Binder design against a bacterial TfoX N-terminal domain-containing protein

Target sequence: MATKKKEKSGWPGYREDVVQLLDELFDGDDGIVRGQMMGHPSWYVLVGGKKKLFVSAWEHGITLKLSEELANEMFEEGRGRPFEPMGPGKAMKGWVYVDKPDLDEIRSEEEMIHAARDYVSGGQG

Starting binder sequence: SKNLTYDESADLFMEGKLPLDQFRKFVKLIKKRNGIKNDKELMEFVKKMMPSYRKMFLEMLEKLKQ

Folding the sequences together gives this model.
Amino acid sequence: MATKKKEKSGWPGYREDVVQLLDELFDGDDGIVRGQMMGHPSWYVLVGGKKKLFVSAWEHGITLKLSEELANEMFEEGRGRPFEPMGPGKAMKGWVYVDKPDLDEIRSEEEMIHAARDYVSGGQG
Amino acid sequence: SKNLTYDESADLFMEGKLPLDQFRKFVKLIKKRNGIKNDKELMEFVKKMMPSYRKMFLEMLEKLKQ
Repeated sequence: MATKKKEKSGWPGYREDVVQLLDELFDGDDGIVRGQMMGHPSWYVLVGGKKKLFVSAWEHGITLKLSEELANEMFEEGRGRPFEPMGPGKAMKGWVYVDKPDLDEIRSEEEMIHAARDYVSGGQG
Repeated sequence: SKNLTYDESADLFMEGKLPLDQFRKFVKLIKKRNGIKNDKELMEFVKKMMPSYRKMFLEMLEKLKQ
């Protein structure tokens, strides 16, 4: 007998399967540093001695920092939704929340995770 | 000048890295962007934040008033 598992709302929750996915993805990459942002496991690229945040683990998936163009593409394709830590209707520009129960749907965004890293890296003049 | 844009300030605030002097400017940007005219309206805006960010915002507001 299977009971539909209720999604636990929680702040500042995060998913351990997501953390494992991201740890494995960046394992051995000296340019990537794991830390945390407000209690959320987070990954930063080192650019000129500064840490630039590009992905964080959240209770329902990941958040990614992308160009507005790529973020809008993901929204249009239903691959994520606006990230709104400042309240409903107050989206963080360029941030995409990939809130998918199926880990494979998060894993399938590996190219966008790398695009996020490149985006925050390429902003240096 | 080292004036941050709204979006730059919001990113640093989200990361917990916005210095207090920049936070003062960020509050002004929030008020302007959202048409907030008084402390009651600012508190209504803050009330809608996710809990951790609401707590951090209020703590930084307290520091500005000291």

All structures and binding effects described here are computed, not measured.

Problem 1. In the binder, what follows from changing glutamate 15 to tryptophan in helix 1 and methionine 50 to leucine in the loop before helix 4?

Solution. Predicted affinity decreases sharply. Glu15 rested against target Leu53; tryptophan also reaches Met37 and Trp95. Leu50 keeps methionine's contact and backbone hydrogen bond with target Pro85, adding Glu59 and Phe83. But the binder shifts. Although its Ser52 gains hydrogen bonds to target His40 and Glu59, its Asp7 and Ala10 leave target Lys93 and Met92. Loosening helix 1 may outweigh the gains, though neither replacement can be blamed individually.

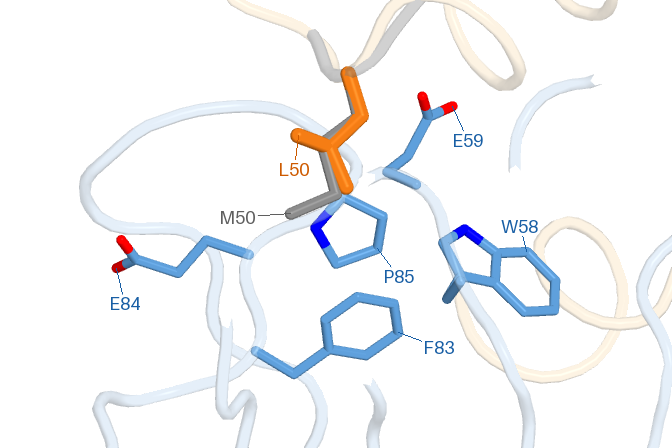
Methionine 50 to leucine near target Glu59, Phe83 and Pro85, with the old binder laid onto the new pose, the old side chain gray, the new orange and target residues blue. Throughout, dashed lines are the polar contacts of just the one model drawn; the text counts only contacts that most of the models share.

Problem 2. What happens when a trial changes aspartate 7 to glutamate in binder helix 1?

Solution. This is expected to reduce affinity. Aspartate forms a salt bridge with target Lys93, whereas glutamate only lies against it. The charge is unchanged, so the extra methylene probably misplaces the carboxylate. The starting binder remains the parent sequence.

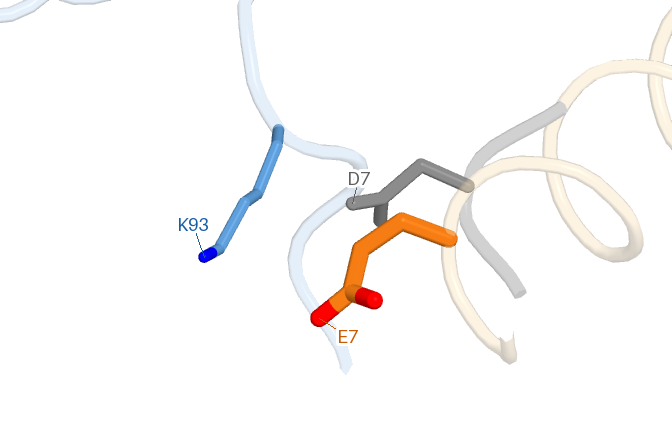
Aspartate 7 to glutamate beside target Lys93.

Problem 3. How does tyrosine 53 to arginine, in binder helix 4, fare?

Solution. It comes out far behind in the prediction, with no reliable bound arrangement. The tyrosine ring lies against target Met38, Trp58 and Pro85, a nonpolar patch that probably suits a flexible, charged side chain poorly.

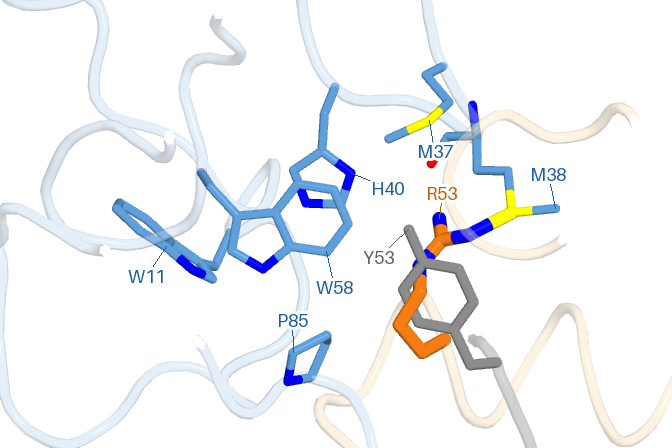
Tyrosine 53 to arginine near target Met38, Trp58 and Pro85.

Problem 4. What does glutamate 15 to leucine do on its own in the binder?

Solution. Predicted affinity decreases. Leucine touches target Leu53 just as glutamate did. Elsewhere, binder Ala10 loses target Met92, while binder Phe13, Met50 and Tyr53 gain target Met38, Phe83 and Met86, respectively. These contacts do not clearly explain the decline.

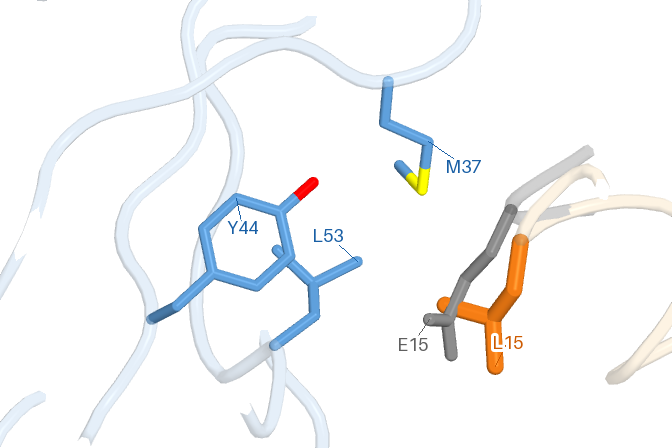
Glutamate 15 to leucine near target Met37, Tyr44 and Leu53.

Problem 5. What is the effect of aspartate 11 to leucine in binder helix 1?

Solution. The replacement is expected to reduce affinity greatly, and the model cannot place the binder with confidence. Aspartate makes a salt bridge to target Lys65 and a hydrogen bond to target Trp95. Leucine's side chain can make neither, which suggests that these bonds anchor the helix.

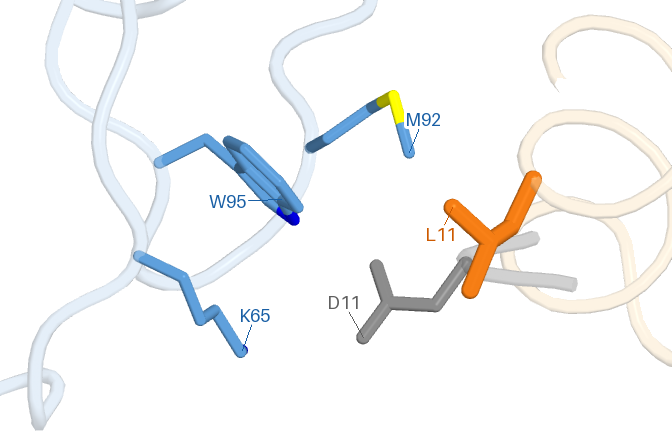
Aspartate 11 to leucine near target Lys65, Met92 and Trp95.

Problem 6. In the binder loop before helix 4, what comes of methionine 49 to valine?

Solution. Predicted affinity decreases steeply, and the binding geometry becomes uncertain. Methionine lies against Met86 in a target loop. Valine is also nonpolar but may be too short to preserve that contact.

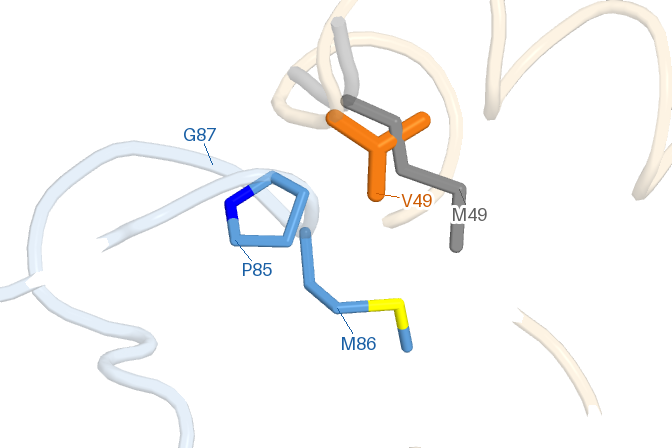
Methionine 49 to valine near target Pro85, Met86 and Gly87, with the variant overlaid on the earlier pose.

Problem 7. How does the binder respond to glutamate 15 to isoleucine?

Solution. This trial comes out behind in the prediction. The side chain trades target Leu53 for Met37. Since leucine also loses ground while keeping Leu53, the common cause may be removal of a polar, charged group, although no specific bond to that group is evident.

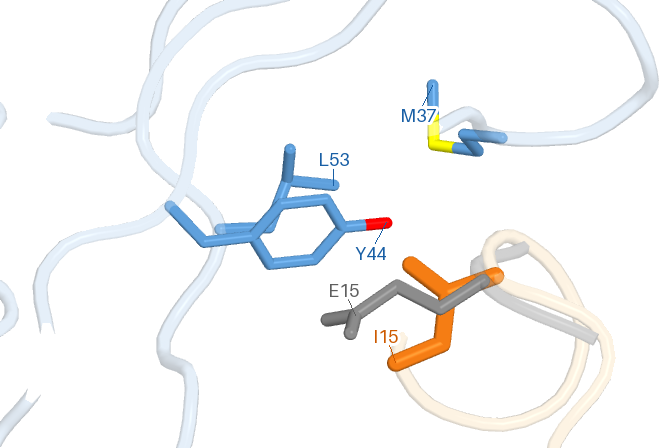
Glutamate 15 to isoleucine near target Met37, Tyr44 and Leu53.

Problem 8. What results from methionine 49 to glutamate in the binder?

Solution. A large reduction in affinity is expected, and no dependable complex emerges. Glutamate has more reach than valine but offers a charge where methionine gave target Met86 a nonpolar partner. Both length and nonpolar character seem to matter.

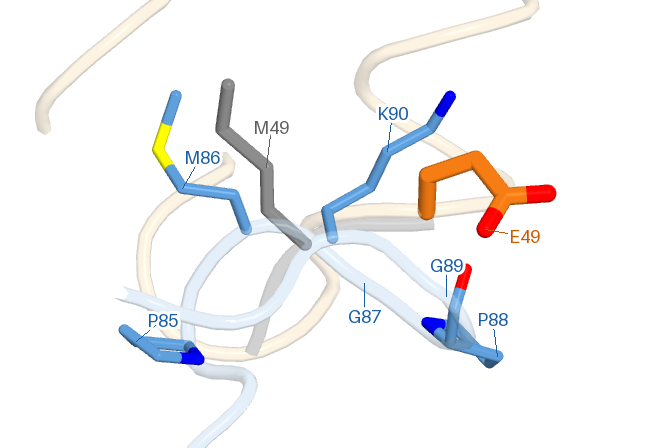
Methionine 49 to glutamate near target Met86 and Lys90, with the variant overlaid on the earlier pose.

Problem 9. What if the binder combines glutamate 15 to leucine with methionine 50 to phenylalanine?

Solution. The pair comes out well behind in the prediction. Leu15 only grazes target Leu53, Met37 and Trp95. Phe50 retains the hold on target Pro85 and spreads onto Glu59, Phe83 and Tyr97. Meanwhile binder Asp11 loses its bonds to target Lys65 and Trp95, settling against Met92. That lost anchor is a plausible cause, and the parent sequence is still the starting binder.

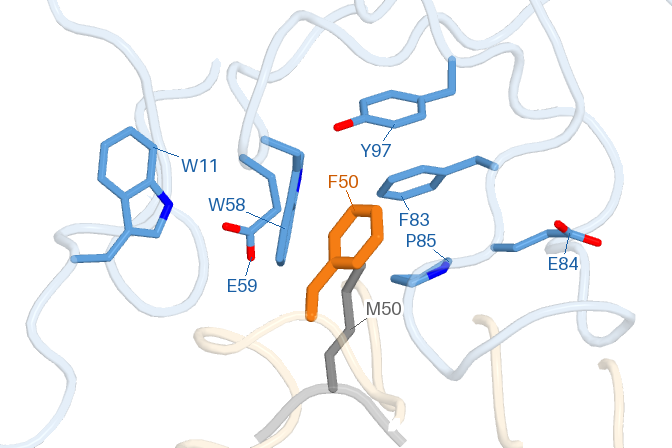
Methionine 50 to phenylalanine near target Glu59, Phe83, Pro85 and Tyr97.

Problem 10. Where does serine 52 to glutamate, in binder helix 4, leave the design?

Solution. Predicted affinity increases. Serine only brushes target Met38, whereas the longer glutamate hydrogen-bonds to target His40. A carboxylate is a good acceptor for a histidine NH, and this likely contributes to the gain. Glu52 joins the parent sequence.

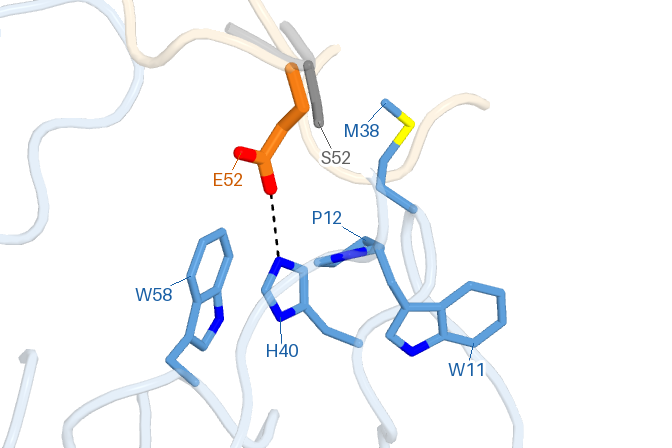
Serine 52 to glutamate near target Met38 and His40.

Problem 11. What follows from aspartate 11 to tyrosine in the binder?

Solution. Predicted affinity decreases markedly, leaving no trustworthy pose. Tyrosine can hydrogen-bond, but it is bulky and neutral, and probably cannot reproduce aspartate's pairing with target Lys65 and Trp95.

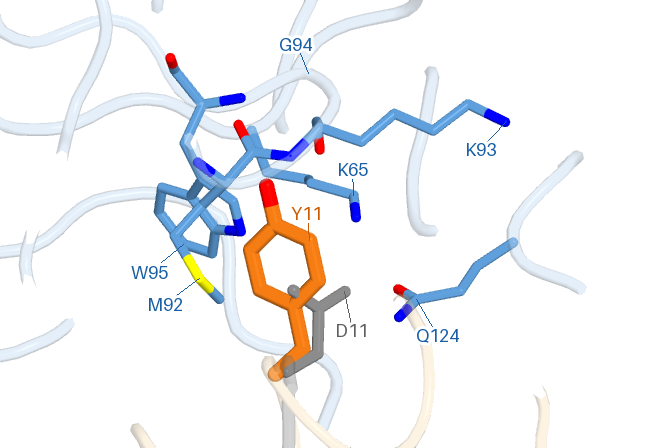
Aspartate 11 to tyrosine near target Lys65 and Trp95, with the variant overlaid on the earlier pose.

Problem 12. How does the binder fare with methionine 49 to isoleucine plus methionine 56 to tyrosine in helix 4?

Solution. Together they are expected to reduce affinity. Ile49 keeps target Met86, and Tyr56 keeps target Met38. Binder Lys17 and Phe57 gain contacts, but binder Phe45 leaves target Lys90, and Glu52 merely touches target His40 without its hydrogen bond. These losses may contribute, though the trial cannot separate the two replacements.

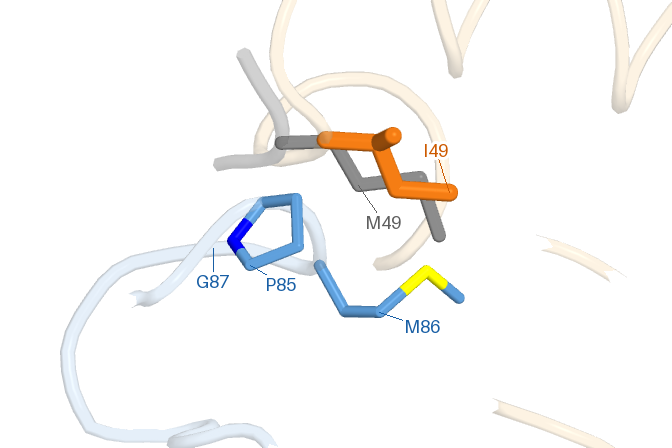
Methionine 49 to isoleucine near target Pro85, Met86 and Gly87.

Problem 13. What does asparagine 34 to phenylalanine do in binder helix 2?

Solution. Predicted affinity is essentially unchanged. A hydrogen bond to target Lys90 gives way to packing against the same residue. Lysine has a long hydrocarbon stem as well as polar groups, so the two interactions may be worth about the same. The parent sequence keeps asparagine.

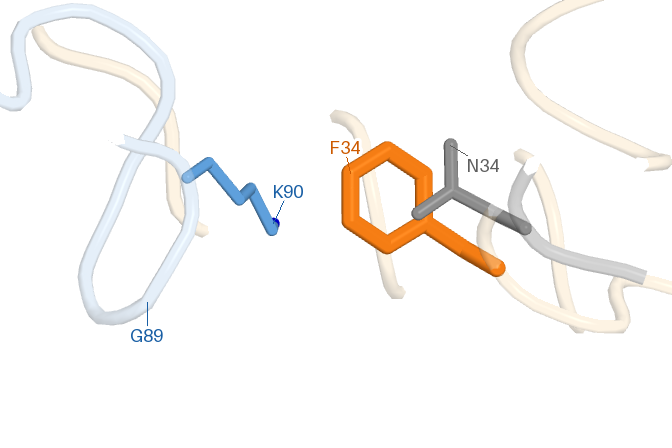
Asparagine 34 to phenylalanine beside target Gly89 and Lys90.

Problem 14. What is the effect of methionine 50 to isoleucine in the binder?

Solution. It comes out about level in the prediction and is not carried forward. Both residues touch target Trp58 and Pro85 and make the backbone hydrogen bond to Pro85. That bond needs no particular side chain, which may explain the tolerance.

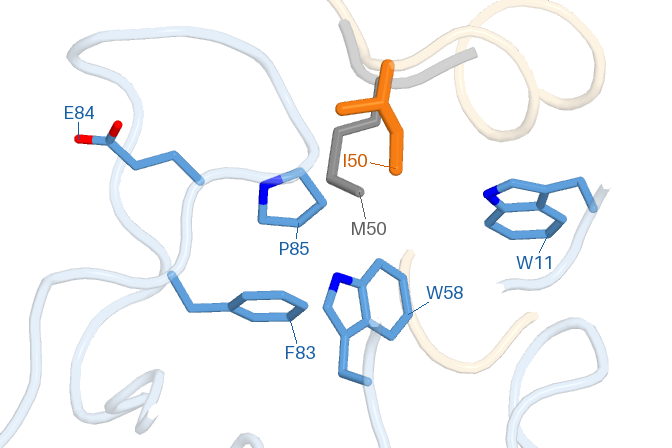
Methionine 50 to isoleucine near target Trp58 and Pro85.

Problem 15. With Glu52 in the parent sequence, how does aspartate 11 to leucine fare?

Solution. Predicted affinity again decreases heavily, and the binder's placement is unreliable. The improvement in helix 4 apparently cannot make up for losing the bonds to target Lys65 and Trp95.

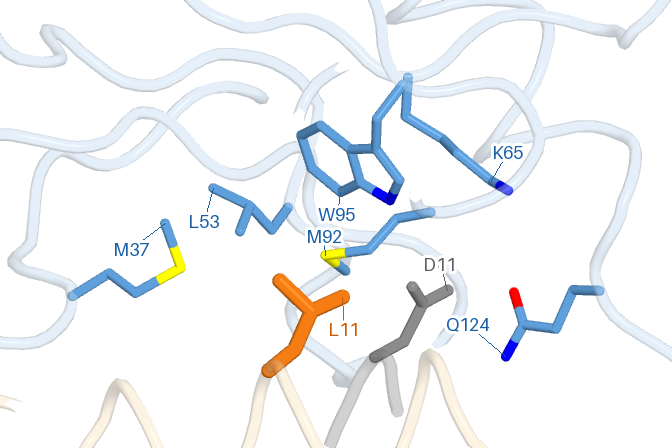
Aspartate 11 to leucine near target Lys65, Met92 and Trp95.

Problem 16. What comes of alanine 10 to proline in binder helix 1 together with phenylalanine 45 to leucine in helix 3?

Solution. This combination is expected to reduce affinity substantially. Pro10 still touches target Met92, while Leu45 keeps target Lys90 but loses Met86. Helix 1 gains some packing, but binder Glu52 loses its bond to target His40 and binder Tyr53 leaves target Trp58. Proline may distort the helix and leucine may cover too little surface; their shares are unknown.

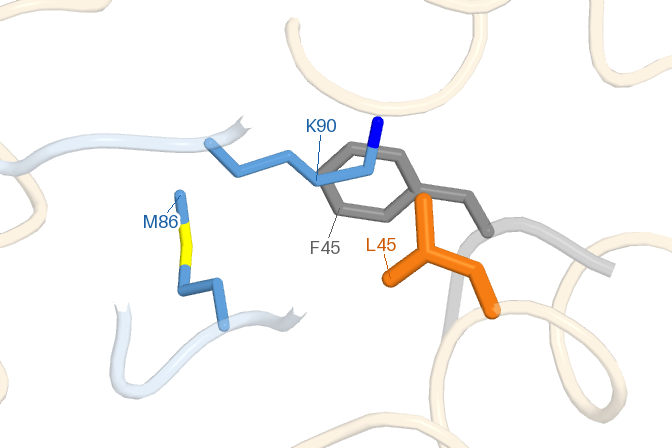
Phenylalanine 45 to leucine near target Met86 and Lys90.

Problem 17. What happens with tyrosine 53 to phenylalanine in the binder?

Solution. The replacement is expected to enhance affinity. The ring keeps target Met38, Trp58 and Pro85 and adds Met92. Shedding the hydroxyl probably suits this nonpolar patch, consistent with arginine's poor showing. Among other adjustments, binder Lys17 hydrogen-bonds to the backbone of target Lys51, while binder Ala10 and Met14 lose target Met92 and Phe83, respectively. Phe53 enters the parent sequence.

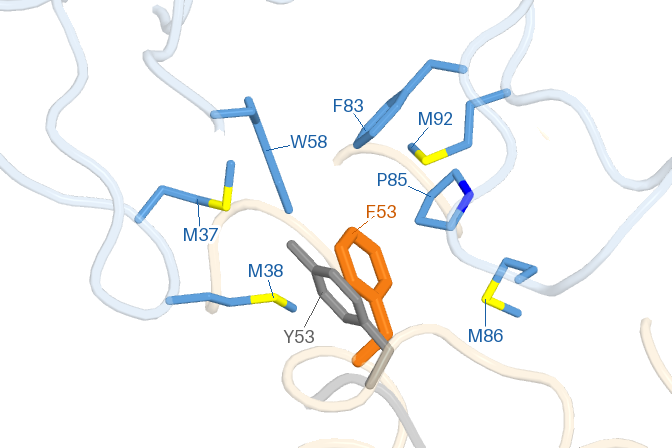
Tyrosine 53 to phenylalanine among target Met38, Trp58, Pro85 and Met92.

Problem 18. How does the binder respond to methionine 50 to aspartate with methionine 56 to glutamine?

Solution. The pair comes out ahead in the prediction, and both are kept. Asp50 retains target Trp58 and Pro85, including the backbone bond, but loses Phe83 and sits near the like-charged Glu59. Gln56 still touches target Met38. Binder Glu52 loses target Trp11 and its bond to His40, while binder Ala10, Phe13 and Met14 gain target Met92, Met38 and Phe83, respectively. Better seating of helix 1 may outweigh the costs, but neither replacement can take the credit alone.

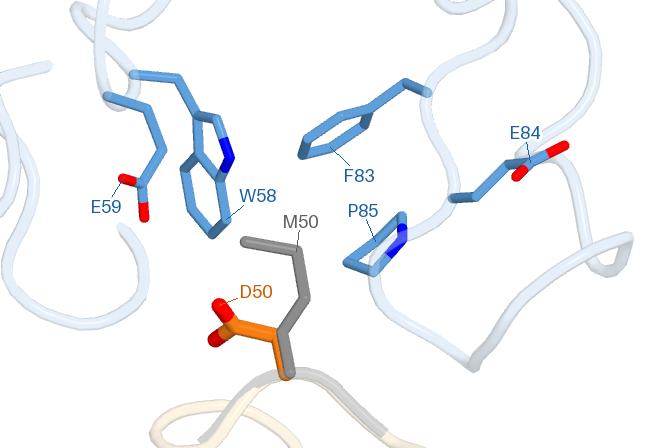
Methionine 50 to aspartate near target Trp58, Glu59, Phe83 and Pro85.

The best design carries Asp50, Glu52, Phe53 and Gln56. It comes out far ahead of the starting binder in the prediction, with a confidently modelled interface.

Final binder sequence: SKNLTYDESADLFMEGKLPLDQFRKFVKLIKKRNGIKNDKELMEFVKKMDPEFRKQFLEMLEKLKQ

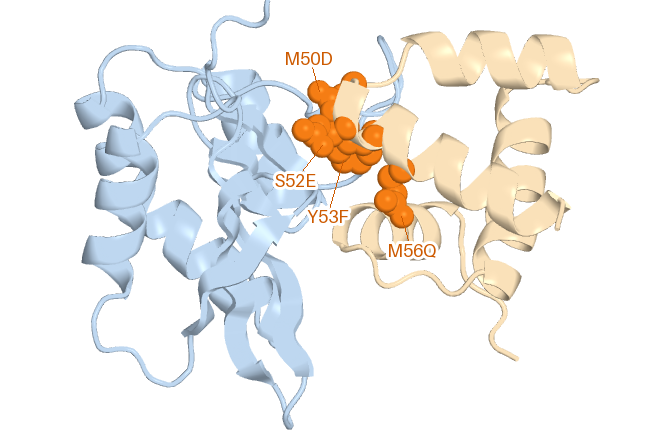
The final complex, with the target pale blue, the binder pale orange and side chains that differ from the start as orange spheres.

For this target, the predictions favor precise polar anchors beside a nonpolar contact surface. In binder helix 1, they favor Asp11 for target Lys65 and Trp95, Asp7 for target Lys93, and glutamate over nonpolar residues at position 15. Binder Met14, never varied, covers target Met37, Phe83, Met92 and Trp95. Position 49 does best with a long nonpolar methionine against target Met86, and position 53 with phenylalanine against target Met37, Met38, Trp58 and Pro85.

Glutamate is favored over serine at binder position 52, although its bond to target His40 is absent from the final model. Position 50 accepts varied side chains while its backbone bonds to target Pro85, position 34 accepts asparagine or phenylalanine, and Gln56 is supported only alongside Asp50. The predictions argue against charge at positions 49 and 53, a short side chain at 49, lengthening Asp7, and extra packing that comes at the expense of the aspartate anchors in helix 1.